# Fitting a minibinder to an exposed strand of a reductase-activating protein

An exposed β-strand poses a double chemical problem. Its backbone offers hydrogen bonds that demand precise alignment, while its side chains mix charged groups that favor water with hydrocarbon groups that favor burial. The target here, a bacterial anaerobic ribonucleoside-triphosphate reductase-activating protein, presents such a strand to a 63-residue minibinder. All structures and binding effects described here are computed predictions, not measurements.

Target sequence: MSWLNLASWIPCTEVEGPGRRAALWVQGCDKRCIGCCNPGYLKIMERDILSAETMIERLLAAHEEWGLEGVTFLGGEPFLQAQGLAVVAEAVSRAGLSVMTFTGYTLEELNDLSLPGTRGLLAWTDVLVDGPYEALNPDRSRNWVGSTNQRFHYLTDRYNSSIEGVDVPDRQLELRIRDDGRLVFNGWPFLIR

Starting binder: MDYEVEDEEDGIIITVFRDEDEQRLRIKKNPEENHFIISGPNDDLTPEELLEIKEEVRDYFLK

The binder's fourth strand initially pairs with the target through backbone hydrogen bonds, Phe36 to target Leu175 and Ile38 to target Leu173. Its helix lies against target Leu183 and Phe185, and the loops flanking the strand reach target Trp66 and Trp188.

Each mutant is compared with the template, the best design so far. Residues belong to the binder unless marked as the target's.

## L51E

This replacement is predicted to be strongly advantageous. Neither leucine nor glutamate at this helix position keeps a contact with the target, so the contacts do not explain the gain. A charged side chain may simply suit an exposed position better. Glu51 joins the template.

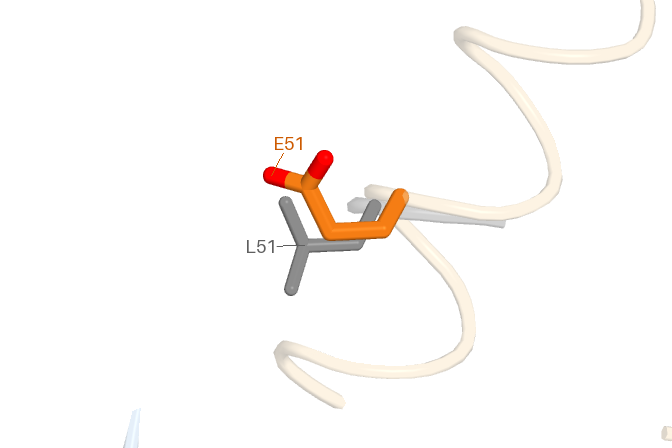
L51E, with the old side chain gray and the new one orange; target residues, blue in close-ups, are too distant to appear. Each close-up shows one of several predicted models, with close polar atoms joined by dashes; the discussion ignores those that don't recur across predictions.

## K28R

K28R is predicted to be tolerated, with no clear change. Lys28, in the third strand, has no lasting target contact, and arginine only grazes target Gln172 while preserving the charge. The template keeps lysine.

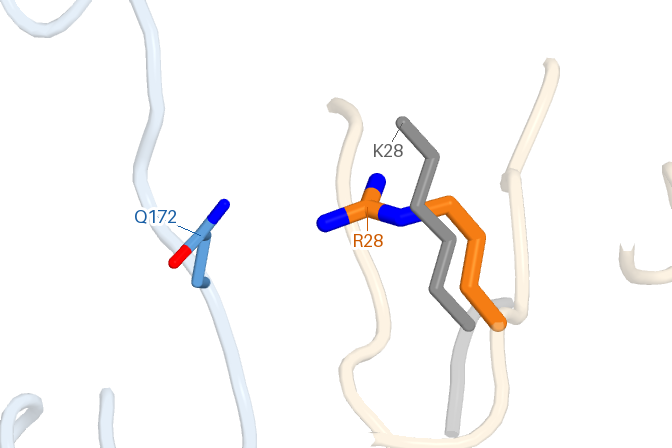
K28R beside target Gln172.

## E33P, N42D and D43N

These loop replacements are computed to be strongly unfavorable. Position 42 loses its hydrogen bond to the backbone of target Arg171, position 43 loses its salt bridge to target Arg140, and Pro33 lacks the faint contacts of glutamate. The binder also shifts, so the harm cannot be traced to one replacement.

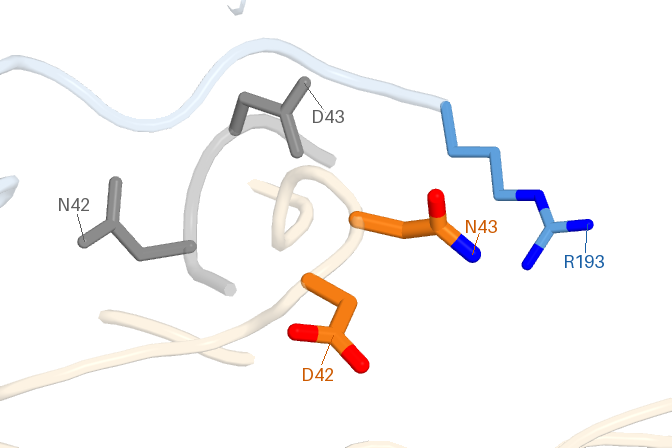
D43N and N42D with target Arg193, the old binder superimposed on the new pose.

## E33D, N42D, D43I and K54D

This mutant is predicted to be severely damaging. It removes the Asp43 charge that pairs with target Arg140 and puts a carboxylate where Lys54 lies against target Leu175, Leu183 and Phe185. Burying that charge could be costly, but the mutant cannot be placed reliably, leaving its contacts unknown.

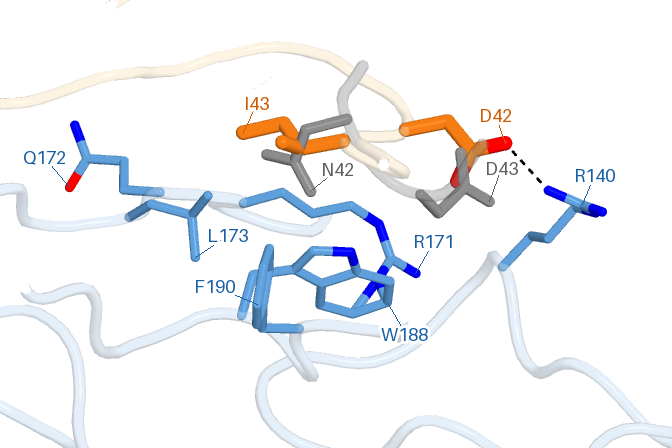
D43I and N42D with target Arg140, Arg171, Leu173 and Trp188.

## K54A

Alone, K54A is predicted to be tolerated, leaving the template unchanged. Alanine still touches target Leu175 and Leu183, but gives up target Phe185 and a hydrogen bond to the backbone of target Leu183. The long lysine appears dispensable, although a new backbone bond between Asn34 and target Ile177 may compensate.

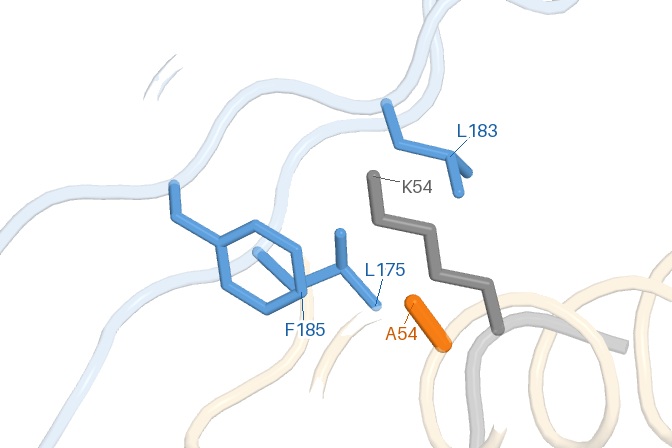
K54A with target Leu175, Leu183 and Phe185.

## E32L, D43L, P47M and K54A

This combination is computed to be favorable, and all four replacements enter the template. Leu43 trades the salt bridge to target Arg140 for a seat among target Arg171, Gln172, Leu173 and Trp188. Met47 reaches target Phe190, whereas proline only skimmed the target's C-terminus. Leu32 gives up a salt bridge to target Arg20 for light contact, and Ala54 stays against the target leucines. Gly40 gains a backbone bond to target Arg171.

Burying nonpolar surface plausibly repays the lost salt bridges, which are often weak in water, though no single replacement can take the credit.

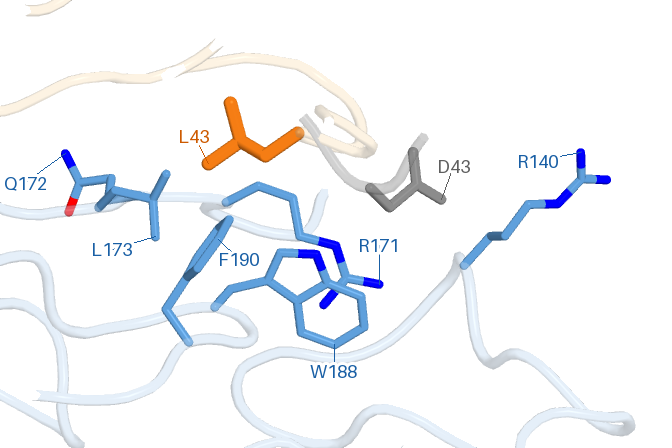
D43L among target Arg140, Arg171, Gln172, Leu173, Trp188 and Phe190.

## F36Y, I38V, L45K and E51P

Together these are predicted to be highly damaging, and no dependable binding geometry emerges. In the template, Phe36 and Ile38 cover target Leu175, Leu45 brushes target Phe190, and Glu51 meets target Leu183. Added polarity, a shorter strand side chain or a helix-disrupting proline could each contribute.

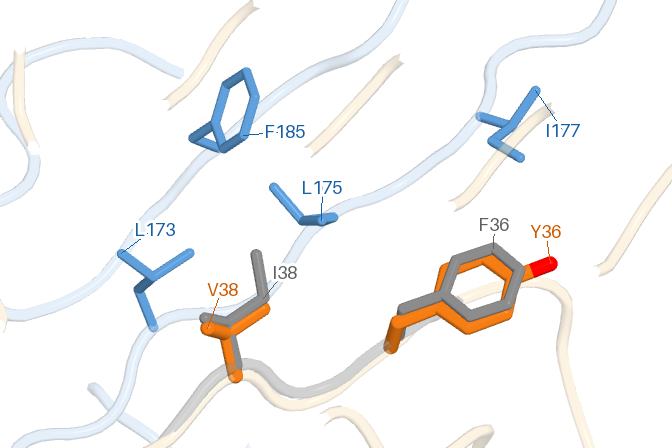
F36Y and I38V with target Leu173, Leu175, Ile177 and Phe185.

## V16I, E33P, P41K and L62F

This mutant is computed to be unfavorable. Pro33 loses target Trp66, Lys41 loses a slight contact with target Arg171, and Phe62 meets target Ile177 more loosely than leucine does. Position 16 remains outside the interface. Several small packing losses may add up.

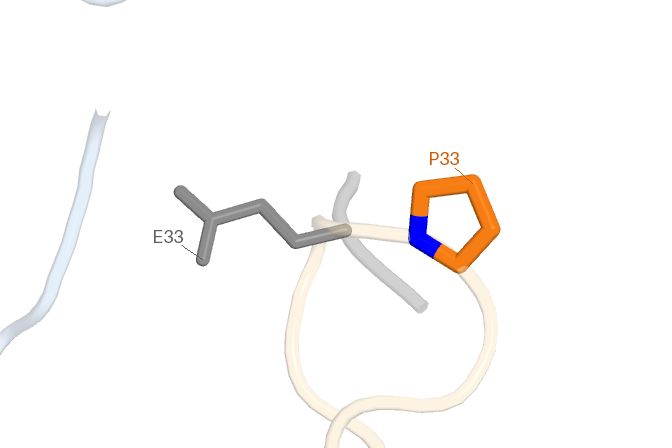
E33P, with the old binder overlaid on the new pose and no target residue near enough to draw.

## F36R

This single replacement is predicted to be strongly damaging. Arginine preserves the backbone hydrogen bond to target Leu175 but loses the ring's contact with that residue, and Leu43 loses part of its seat. The inference is that strand pairing is not enough: this position also needs to supply nonpolar cover.

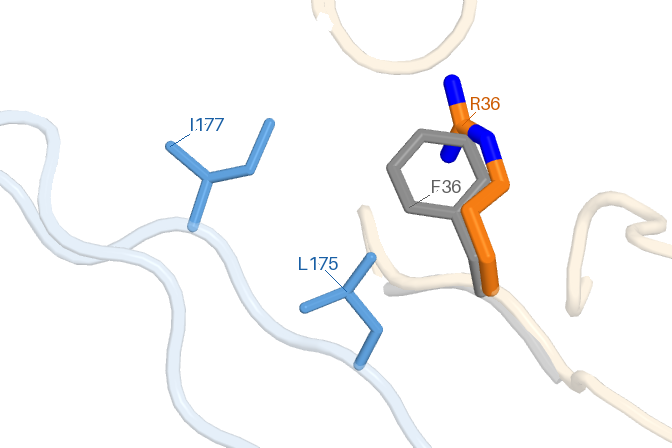
F36R beside target Leu175 and Ile177.

## H35F, I37L, I38V and S39D

These strand replacements are computed to be very unfavorable. Phe35 and Leu37 retain their predecessors' partners, but the Val38 side chain touches target Leu173 instead of target Leu175. Asp39 sits near target Asp170, so charge repulsion may compound the altered packing.

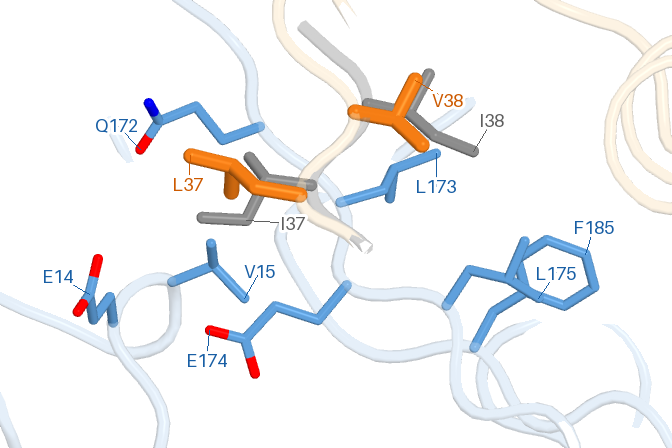
I38V and I37L with target Gln172, Leu173, Glu174, Leu175 and Phe185.

## I38Y, G40Y, P41D and R58F

This set is predicted to be severely damaging. Both tyrosines maintain strand pairing, and Asp41 gains a hydrogen bond to target Arg171. However, Tyr40 takes over target Arg171 and Gln172 from Leu43, suggesting competition for space. Phe58 also loses arginine's hydrogen bond to the backbone of target Gly181. New contacts need not repay those they displace.

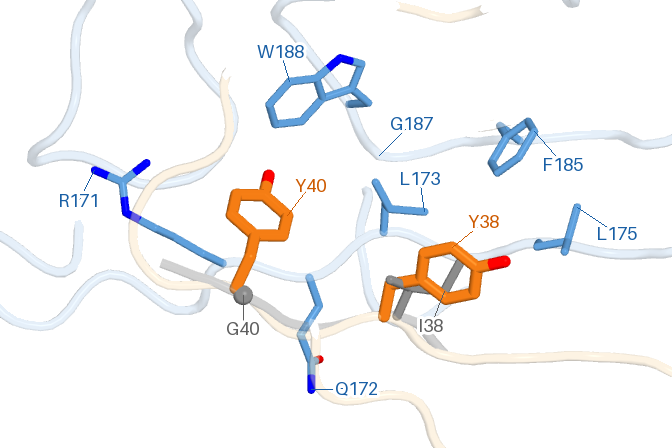
I38Y and G40Y with target Arg171, Gln172, Leu173, Leu175 and Trp188.

## E33S, I38V and E51D

The mutant is computed to be unfavorable. Each side chain shortens and loses a partner: Ser33 leaves target Trp66, Val38 leaves target Leu175, and Asp51 leaves target Leu183. A new salt bridge from Asp51 to target Arg193 apparently does not make up the difference.

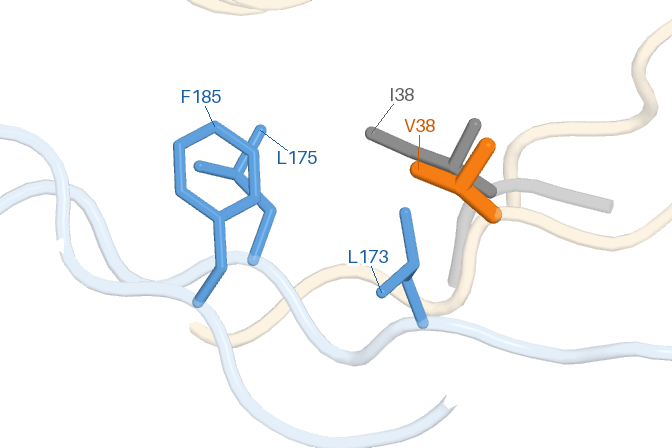
I38V with target Leu173, Leu175 and Phe185.

## E33K, L43Q and L62F

These replacements are predicted to be damaging. Gln43 only brushes target Arg140 and Trp188, where leucine was well seated, and Lys33 loses target Trp66. Phe62 maintains contact with target Ile177. A polar amide at position 43 is a plausible cause, though it is not isolated.

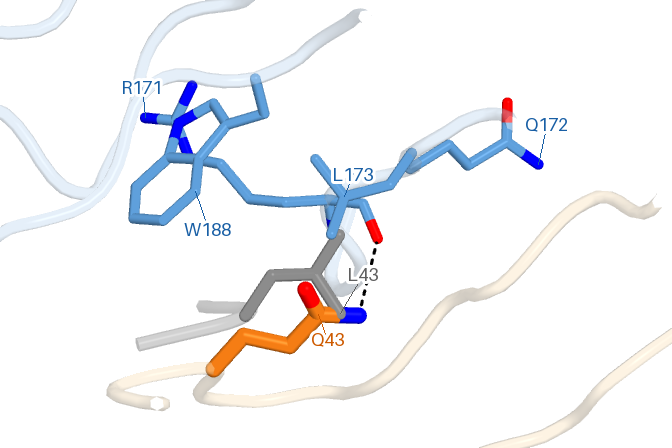
L43Q with target Arg171, Gln172, Leu173 and Trp188.

## H35A, P41K and L43N

This combination is computed to be strongly unfavorable. Ala35 keeps target Arg176 but loses target Glu174, while Asn43 retains only glancing contact with target Arg171 and Trp188. Lys41 finds target Val168, seemingly too little compensation. Again, an amide at position 43 accompanies poorer packing.

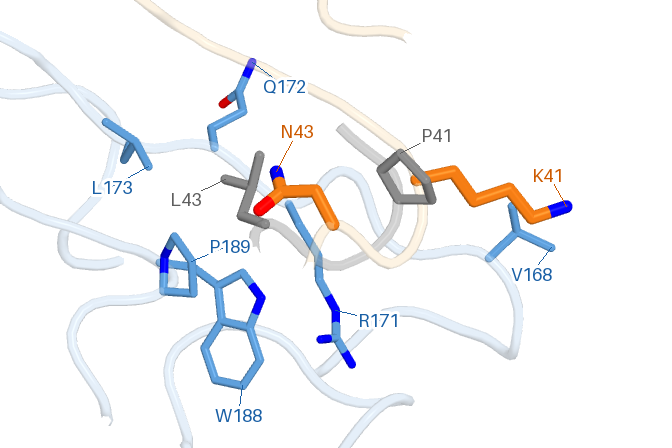
L43N and P41K with target Val168, Arg171, Leu173 and Trp188.

## I38L, E49Q, L50V and R58K

This mutant is predicted to be highly damaging. Leu38 keeps isoleucine's contacts, and position 49 stays clear of the target. Val50, however, no longer reaches target Phe190, and Lys58 lacks the hydrogen bond to target Gly181. Even conservative replacements alter reach and shape, and β-branched valine may also suit the helix poorly.

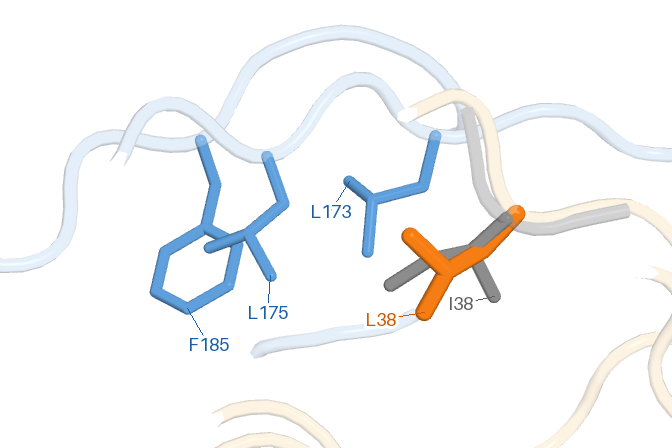
I38L with target Leu173, Leu175 and Phe185.

## L50H

L50H is computed to be unfavorable. Leucine nestles among target Leu173, Phe185 and Phe190, and histidine loses the last of these. Its polar ring is probably a poorer match for this hydrocarbon patch.

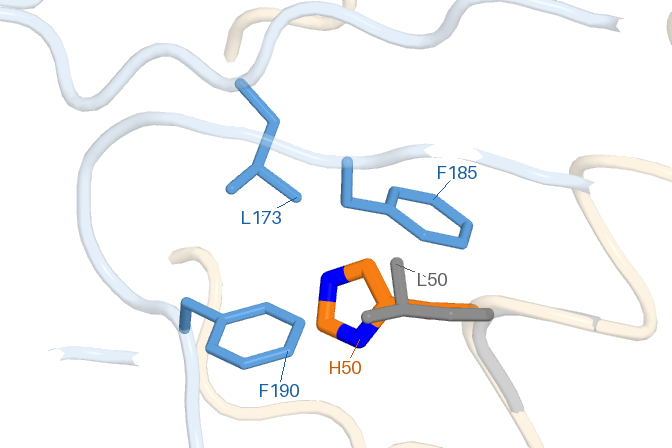
L50H with target Leu173, Phe185 and Phe190.

## N30A, E33P and F61W

This set is predicted to be advantageous and becomes the template. The new side chains do little directly: position 30 swaps a faint contact with target Glu14 for one with target Glu174, Pro33 loses target Trp66, and position 61 remains off the interface. Neighboring Pro31, however, now settles against target Cys12, Glu14 and Arg20, suggesting a reshaped loop. E33P also appears in two unfavorable mutants, so proline there is no guarantee of improvement.

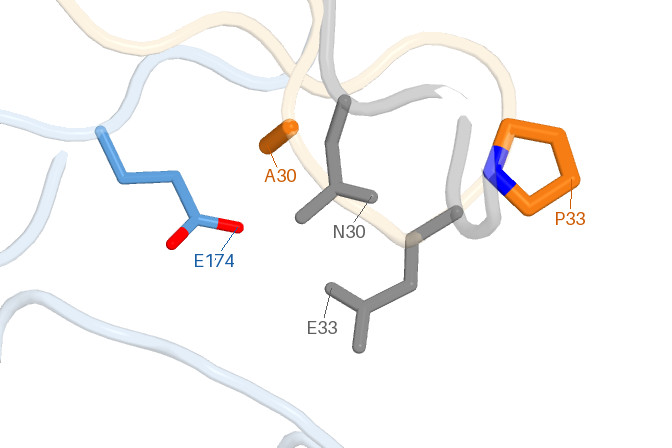
E33P and N30A with target Glu174, the old binder superimposed on the new pose.

## I27V

I27V is predicted to be tolerated, with essentially no effect. Neither side chain at this third-strand position engages the target. Phe36 gains contact with target Ile177 without evident benefit, and the template keeps Ile27.

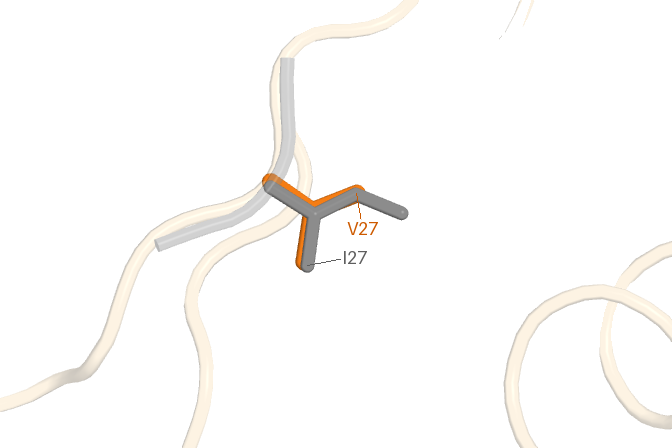
I27V, with no target residue close enough to show.

## The resulting design

The best design is the N30A, E33P and F61W mutant, which inherits L51E, E32L, D43L, P47M and K54A. It is predicted to be far better than the starting binder, with a confidently modelled interface.

Final binder: MDYEVEDEEDGIIITVFRDEDEQRLRIKKAPLPNHFIISGPNLDLTMEELEEIAEEVRDYWLK

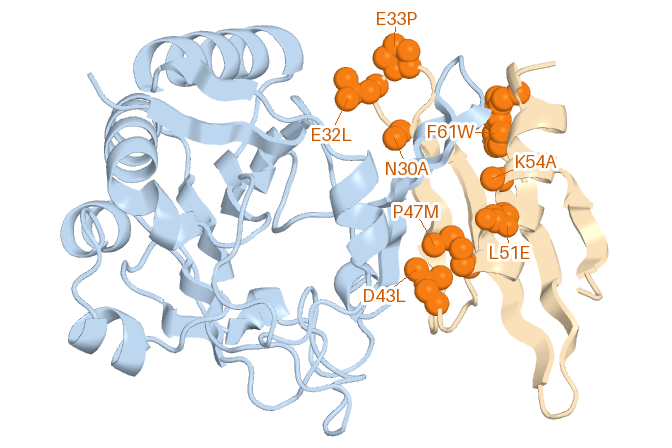
The final complex, with the target pale blue, the binder pale orange and side chains that differ from the start as orange spheres.

## What this target wants from a binder

The predictions favor a paired strand surrounded by nonpolar packing. Binder Asn34, Phe36, Ile38 and Gly40 form backbone bonds with target Ile177, Leu175, Leu173 and Arg171, respectively. Polar His35 and Ser39 hydrogen-bond to target Glu174 and Gln172.

Single replacements give the clearest preferences: phenylalanine over arginine at 36, leucine over histidine at 50, and glutamate over leucine at 51. Alanine suffices at 54. Combined replacements more tentatively favor leucine at 43 beside target Trp188, methionine at 47 against target Phe190, arginine at 58 reaching the backbone of target Gly181, and a loop that lays Pro31 and Leu32 against target Trp66. Every mutant that replaces Ile38 fares worse, though none changes it alone.

The predictions argue against charge at 36, polar side chains at 43 or 50 and, less certainly, an acid at 39 or 54, bulk at 40 and proline at 51. They favor fitted nonpolar contacts around an intact strand pairing, even at the cost of salt bridges.